The binder covers a largely helical surface of a predicted nucleotidyltransferase from Actinomycetaceae, where a neighbouring tyrosine and phenylalanine lie beside a stretch of small, aliphatic and charged side chains. All structures and binding outcomes described here come from computation, not measurement.

Target sequence: MPASLSCVLVGIAAEKIPSLEQLQAAEEDIRDAIKNHKGTGQFWVFGSVARGEATSSSDYDLLVEFLPGASYFNLTALEIQLSEMLGHRVDVMSSKSEGYAADHARSQAVSVDHDRSF

Starting antibody Fv: VH: EVQLVQSGAEVKKPGASVKVSCKASGYTFTDSPIHWVRQAPGQGLEWIGGIITRFGVTKYRQKFQGRVTMTADTSTSTVYMELSSLRSEDTAVYYCARAVEQSDSSGIAIFADVWGQGTLVTVSS VL: DVQVTQSPSSLSASVGDRVTITCRSSQSILDSDGLSSLSWYLHKPGKAPQLLIYEISNRASGVPDRFSGSGSGTDFTLTISSLQPEDFATYYCMQQRRITLTFGQGTKVEIK

Modelled complex:
């Protein structure tokens, strides 16, 4: 019974689903990317990943805290860089946005921080 | 005066690559993305992709993914677009355009306010 | 994928006519948390495109007040109140969503 690597199929990538576990694993890299785009490093997850309902076609939905003076282009550059990092589309919303959609996002937002103290 | 000045016309054979330059002046180059838009004969305007010049971050229309590369050189305030594996249907005038943000209390307006003069790329067999 | 459709594709008009061009998008600008906008461009053969209207209804610098834009959600209109000889051109609406741009197919305005 040979243990051929080709027979085990270990390392053949299955279709990945966006998850809190991926975000937790990349937490420092995400915070660094945020800081490079006039963010504080603070972020939260909302949407299907936060609800445990993500599928292979789901996006990451992140609330991000930006410093004063951040532009729309900081936000869009961050989205693109995080999408490349995580291998899924990432939608970023400013944590300070106004309106129903932003209020709803904040109400369901969860942290990925393993050791949180505010 | 804000200007985008593009490189000159190119004639290419199918399968070749073309690299078009777009030199910006009259504003802070890293404050605004540059988009590339083309118009083939008898056709409308078609977005190819854009580059956020401050970070070199790019987004391409799906149909060009894998064939197009956009880069920015902040030392010369110049963006480049390279299109590879050229086909006859890539014959077009290629424009660069500056995207600007204008925000107010009601939201953010994004628009292409300044355009380059265009670069004719002809692909003929 | 966003789809933007203009109507009509072409029209013939005389100097002094009122011209109306419509633009319809498959994705509402209201659904994108302020990260979408709509603008209008004029394009003549051999010239670069020129910004006419940004954020639905604001005229760009130097654009005559005979040009106006209106609309919301998915439906938008460019109006030229009294067509002038220099207005014979092709007009494009463009919806921006995040960094992605989508042009309508264009409306050619020709001399009758």
């Amino acid at each position: 019974m040979p243990a051929s690597l080709s027979c085990v199929l270990v390392g053949i990538a299955a279709e990945k689903i966006p998850s809190l576990e991926q975000l937790q694993a990349a937490e420092e890299d995400i915070r660094d990317a945020i800081k490079n785009h006039k963010g504080t490093g603070q972020f939260w997850v909302f949407g299907s990943v936060a609800r445990g309902e993500a599928t292979s076609s789901s996006d990451y939905d992140l609330l991000v805290e930006f410093l004063p003076g951040a532009s729309y282009f900081n936000l869009t550059a961050l989205e693109i860089q995080l999408s490349e990092m995580l291998g899924h589309r990432v939608d970023v919303m400013s944590s300070k946005s106004e309106g129903y959609a932003a209020d709803h996002a904040r109400s369901q937002a969860v942290s990925v921080d393993h050791d949180r103290s505010f | 005066e804000v200007q985008l000045v593009q490189s000159g016309a190119e004639v290419k054979k199918p399968g070749a690559s073309v690299k078009v330059s777009c030199k910006a002046s009259g504003y802070t180059f890293t404050d605004s993305p540059i988009h590339w838009v083309r118009q083939a004969p008898g056709q409308g305007l078609e977005w190819i992709g854009g580059i956020i010049t401050r970070f070199g971050v790019t987004k391409y229309r799906q149909k060009f993914q894998g064939r197009v590369t956009m880069t920015a050189d902040t030392s010369t305030s110049t963006v480049y677009m390279e299109l590879s594996s050229l086909r006859s249907e890539d014959t077009a005038v290629y424009y660069c355009a500056r995207a600007v943000e204008q925000s107010d209390s009601s939201g953010i307006a994004i628009f292409a306010d300044v355009w380059g003069q265009g670069t004719l790329v002809t692909v003929s067999s | 994928d966003v789809q933007v459709t203009q109507s009509p594709s072409s029209l013939s008009a005389s100097v002094g006519d009122r011209v109306t061009i419509t633009c319809r998008s498959s994705q509402s600008i209201l659904d994108s948390d302020g990260l979408s906008s709509l603008s209008w461009y004029l394009h003549k053969p051999g010239k670069a495109p020129q910004l006419l209207i940004y954020e639905i209804s604001n005229r760009a610098s130097g654009v005559p007040d005979r040009f106006s834009g209106s609309g919301s959600g998915t439906d938008f209109t460019l109006t030229i109140s009294s067509l002038q000889p220099e207005d014979f051109a092709t007009y494009y609406c463009m919806q921006q969503r995040r960094i992605t741009l989508t042009f309508g197919q264009g409306t050619k305005v020709e001399i009758k």

Binder residues carry the prefix H: for the heavy chain or L: for the light chain, and target residues have no prefix. Numbering is sequential along each chain and follows no antibody scheme. Each candidate is one mutation of the incumbent, the best design so far, and is compared with it.

## Candidate 1: H:F55Y

With H:F55Y, the binder is predicted to hold the target more firmly. In CDR-H2, H:F55 rests against H37 and A77. Tyrosine keeps both contacts and adds hydrogen bonds to N74 and the backbone of N36, while L:I99 comes into contact with T76. The hydroxyl probably engages polar groups at the edge of the site without sacrificing ring packing. This candidate becomes the incumbent.

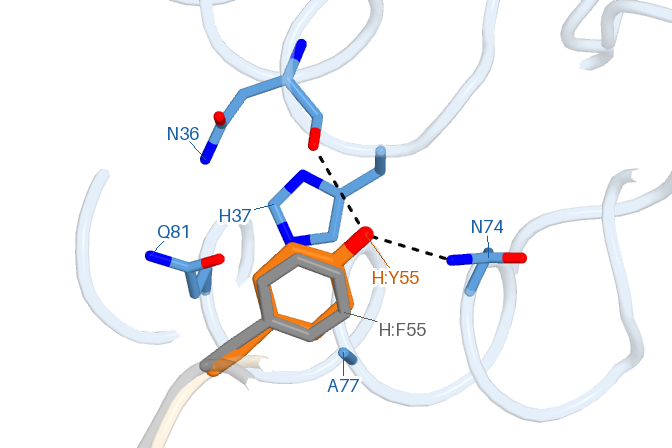
H:F55Y near N36, H37, N74 and A77, with the old side chain in gray, the new one in orange and target residues in blue. Only one of the repeated predictions is pictured each time, with dashes for its possible hydrogen bonds; the description keeps to bonds found in a majority of the models.

## Candidate 2: H:I52L

What H:I52L does is sharply reduce predicted binding. H:I52, also in CDR-H2, sits against the helical residues T76 and A77. The leucine variant cannot be placed reliably on the target, so its contacts are unknown. The helix surface may require the beta-branched shape of isoleucine, which is retained.

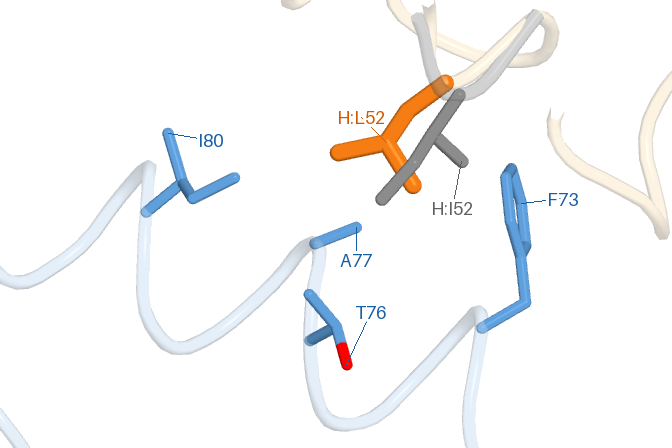
H:I52L with target residues F73, T76, A77 and I80.

## Candidate 3: H:R54E

Given H:R54E, the binder is expected to bind the target better. Arginine at this CDR-H2 position puts a positive charge near K38. Glutamate removes that pairing and forms a hydrogen bond to N74. Either effect could account for the gain, and the mutation is carried forward.

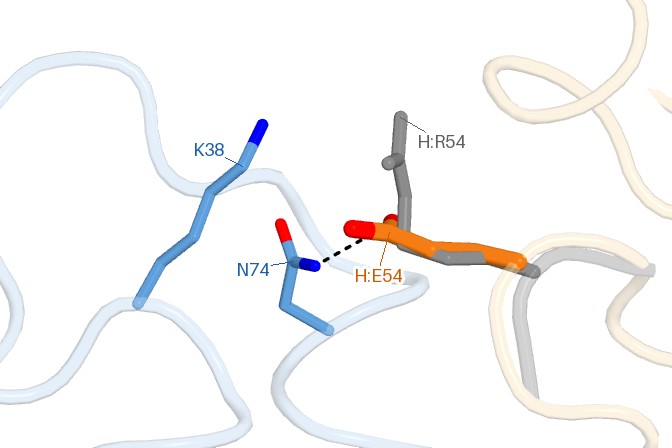
H:R54E with target residues K38 and N74.

## Candidate 4: H:I108L

The prediction for H:I108L is that binding is essentially flat. Both isomers contact Y72 from CDR-H3, which suggests that this contact is insensitive to where the side chain branches. The incumbent keeps H:I108.

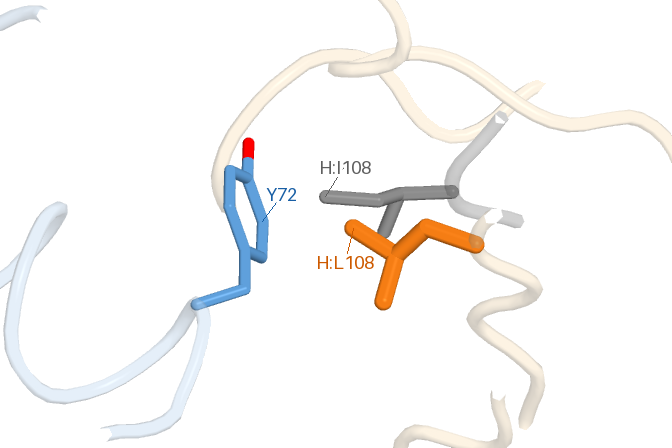
H:I108L with target residue Y72.

## Candidate 5: H:Y55H

It would seem that H:Y55H leaves modelled affinity lower. Histidine preserves the contact with H37 and the hydrogen bond to the N36 backbone, but loses the A77 contact and the bond to N74. Elsewhere, L:R97 comes near the similarly charged R89. The smaller ring apparently cannot span the site as tyrosine does, and H:Y55 stays.

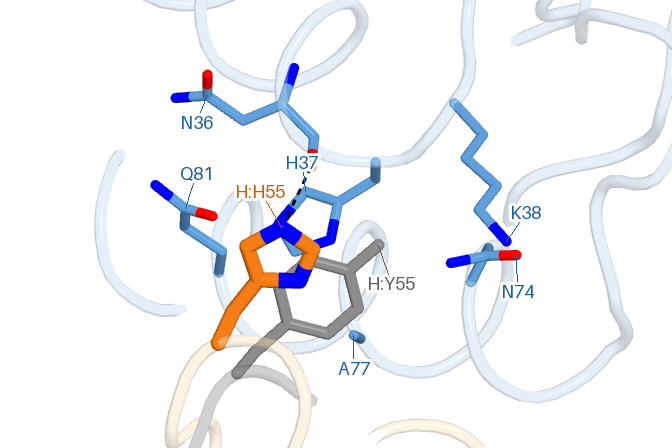
H:Y55H with target residues including N36, H37, N74 and A77.

## Candidate 6: H:Y55Q

When H:Y55Q is introduced into the incumbent, computed binding declines. Glutamine still touches H37 but gives up A77 and both hydrogen bonds. Together with the histidine result, this implies that polarity alone is insufficient without the reach and packing surface of tyrosine. The mutation is dropped.

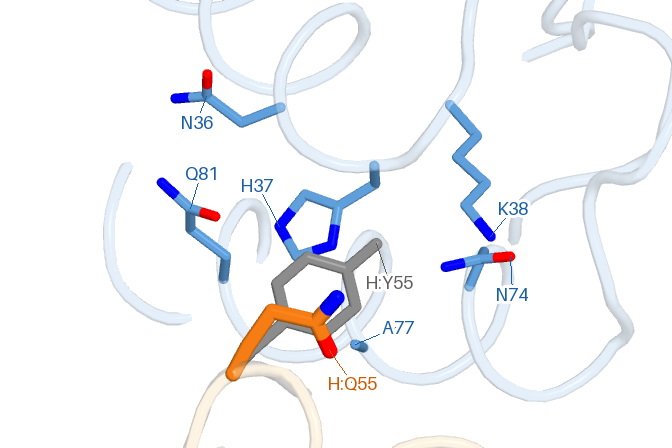
H:Y55Q with target residues including N36, H37, N74 and A77.

## Candidate 7: H:I110N

With H:I110N, the modelled binder holds the target far less firmly. In CDR-H3, H:I110 lies against both Y72 and F73, whereas asparagine contacts only F73. The bond from H:E54 to N74 also disappears, and new contacts from L:L35 to L75 and from L:R98 to the V92 backbone do not compensate. A small polar amide is probably a poor partner for two aromatic rings. The incumbent stands.

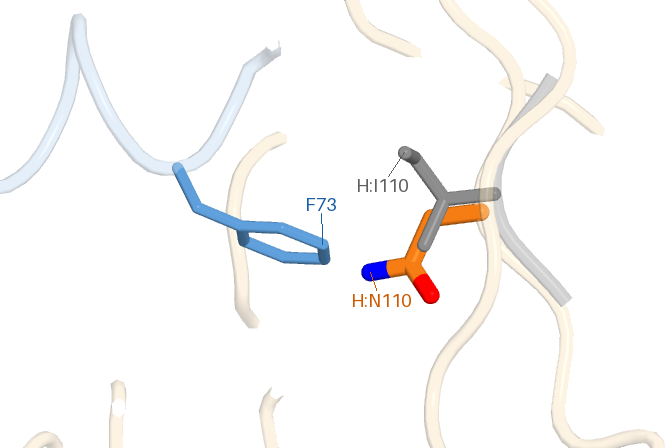
H:I110N beside target residue F73, with the old binder superimposed on the new pose.

## Candidate 8: H:V100P

The predicted effect of H:V100P is to reduce binding greatly. H:V100 only grazes F73, and the variant yields no dependable model of the complex, so direct contacts do not explain the loss. Proline restricts the backbone and removes an amide hydrogen, which may distort CDR-H3 next to H:E101, a residue that contacts S71, Y72 and F73. Valine is retained.

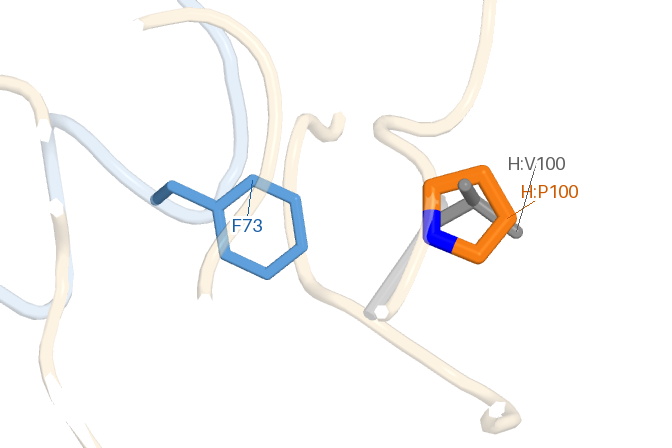
H:V100P beside target residue F73, with the variant superimposed on the earlier design's pose.

## Candidate 9: H:I110L

If the binder is given H:I110L, it is expected to bind about as well as before. Leucine maintains contact with both Y72 and F73. Set against asparagine, this suggests that the position needs hydrophobic bulk across both rings but tolerates either branching pattern. The incumbent keeps H:I110.

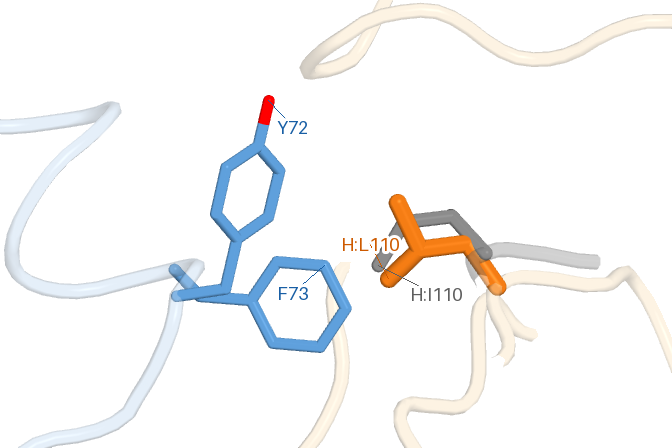
H:I110L with target residues Y72 and F73.

## Candidate 10: H:I52M

For H:I52M, predicted binding is steeply down. Methionine keeps the contact with A77 but loses T76. Nearby, H:Y55 gains packing against N36 while losing its A77 contact and its bond to N74. Since leucine also fares badly, hydrophobicity alone seems inadequate here, and the shape of isoleucine may help seat CDR-H2. The mutation is not kept.

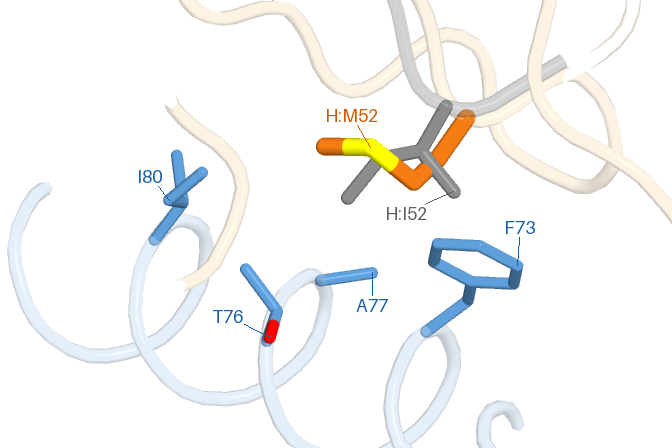
H:I52M with target residues F73, T76, A77 and I80.

## Candidate 11: L:D33G

L:D33G appears to leave computed affinity roughly where it was. The CDR-L1 aspartate makes only marginal contact with M93, and glycine makes no persistent contact with the target. This side chain probably contributes little in the current incumbent, which remains unchanged.

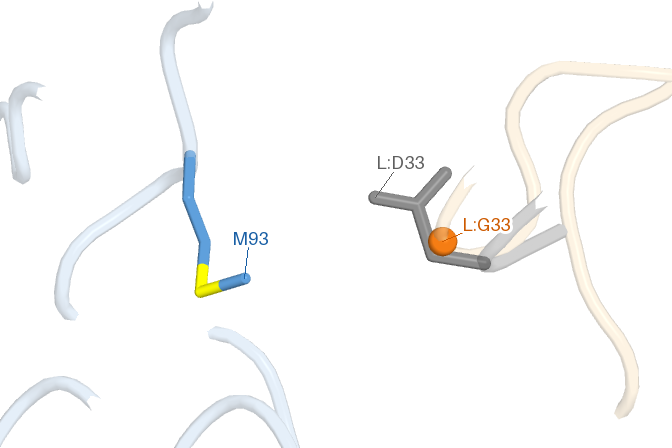
L:D33G with target residue M93.

## Candidate 12: L:I99F

When L:I99F enters the incumbent, predicted binding improves greatly. Isoleucine at this CDR-L3 position contacts T76. Phenylalanine keeps that contact, reaches F73 and forms a hydrogen bond to Y72 through its own backbone. In addition, H:K59 now meets I80 and H:A99 meets F73. The larger ring plausibly fills space beside F73 and settles both chains against the helix. This candidate becomes the incumbent.

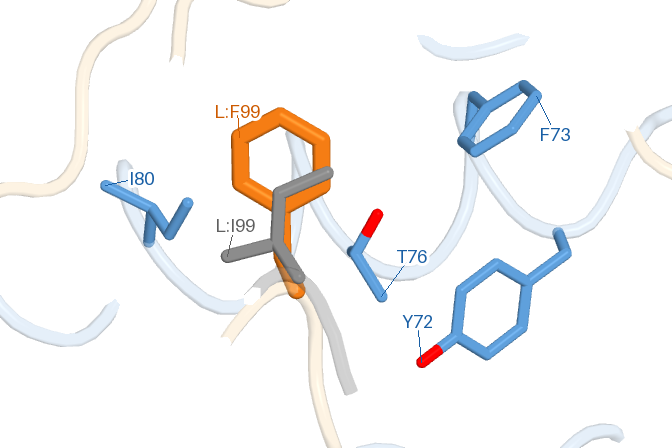
L:I99F with target residues Y72, F73, T76 and I80.

## Candidate 13: L:R98G

With L:R98G, the binder is predicted to hold the target less firmly. In CDR-L3, L:R98 lies against E79 and D91 and forms salt bridges with both, while its backbone hydrogen-bonds to Y72. Glycine retains only a glancing contact with Y72. The contacts of H:K59 with I80, H:A99 with F73 and L:D33 with M93 are also lost. Missing charge pairs and a more flexible loop may both contribute. Arginine stays.

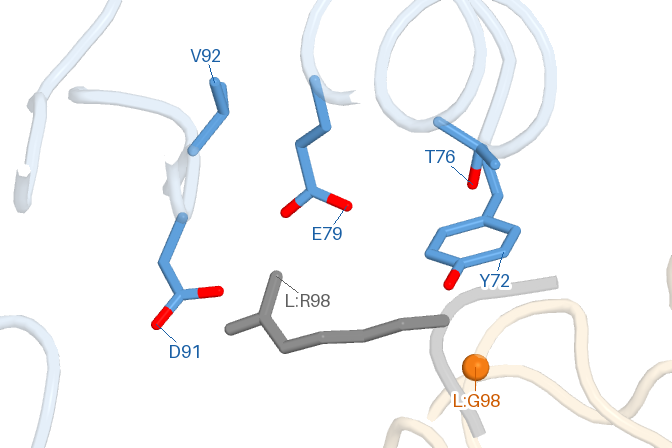
L:R98G with target residues including Y72, E79 and D91.

## Candidate 14: L:Q96M

What L:Q96M does is reduce modelled binding. This CDR-L3 glutamine both packs against Y72 and hydrogen-bonds to it, whereas methionine scarcely reaches it. The two side chains are similar in size, so loss of the amide is the likely cause. The incumbent keeps L:Q96.

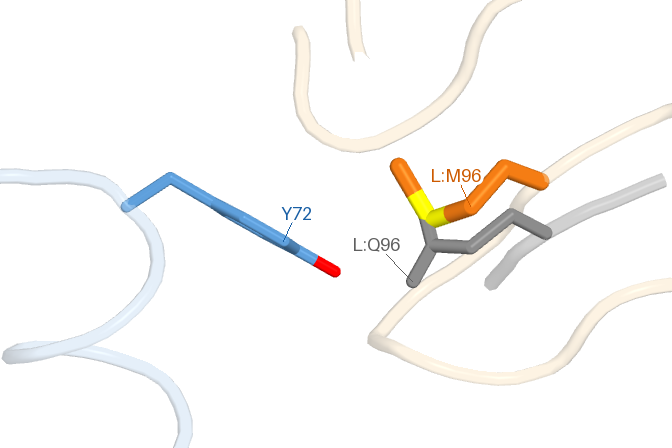
L:Q96M with target residue Y72.

## Best design and target preferences

The best design is candidate 12, which combines H:R54E/H:F55Y/L:I99F and is predicted to bind far better than the starting Fv, with a confidently modelled interface.

Final sequence: VH: EVQLVQSGAEVKKPGASVKVSCKASGYTFTDSPIHWVRQAPGQGLEWIGGIITEYGVTKYRQKFQGRVTMTADTSTSTVYMELSSLRSEDTAVYYCARAVEQSDSSGIAIFADVWGQGTLVTVSS VL: DVQVTQSPSSLSASVGDRVTITCRSSQSILDSDGLSSLSWYLHKPGKAPQLLIYEISNRASGVPDRFSGSGSGTDFTLTISSLQPEDFATYYCMQQRRFTLTFGQGTKVEIK

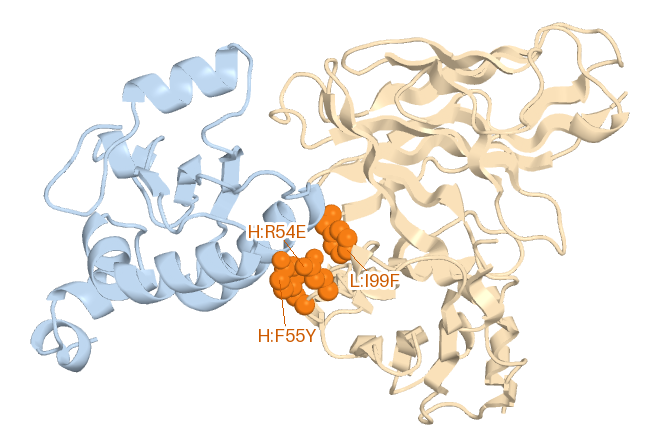
The final complex, with the target in pale blue, the binder in pale orange and the side chains that differ from the start as orange spheres.

The predictions favor a binder that surrounds Y72 and F73. That means an aromatic ring at L:99, isoleucine or leucine at H:110, and a hydrogen-bonding glutamine at L:96. Along the same helix, T76 and A77 are best matched by isoleucine at H:52. Around this core, the predictions favor tyrosine at H:55 to span H37, N74 and A77, glutamate at H:54 near N74 and K38, and arginine at L:98 to pair with E79 and D91.

Leucine at H:108 and glycine at L:33 make little predicted difference in the design in which they are tried. The changes to avoid are leucine or methionine at H:52, proline at H:100, smaller polar residues at H:55 or H:110, a positive charge facing K38, and removal of the polar groups at L:96 and L:98.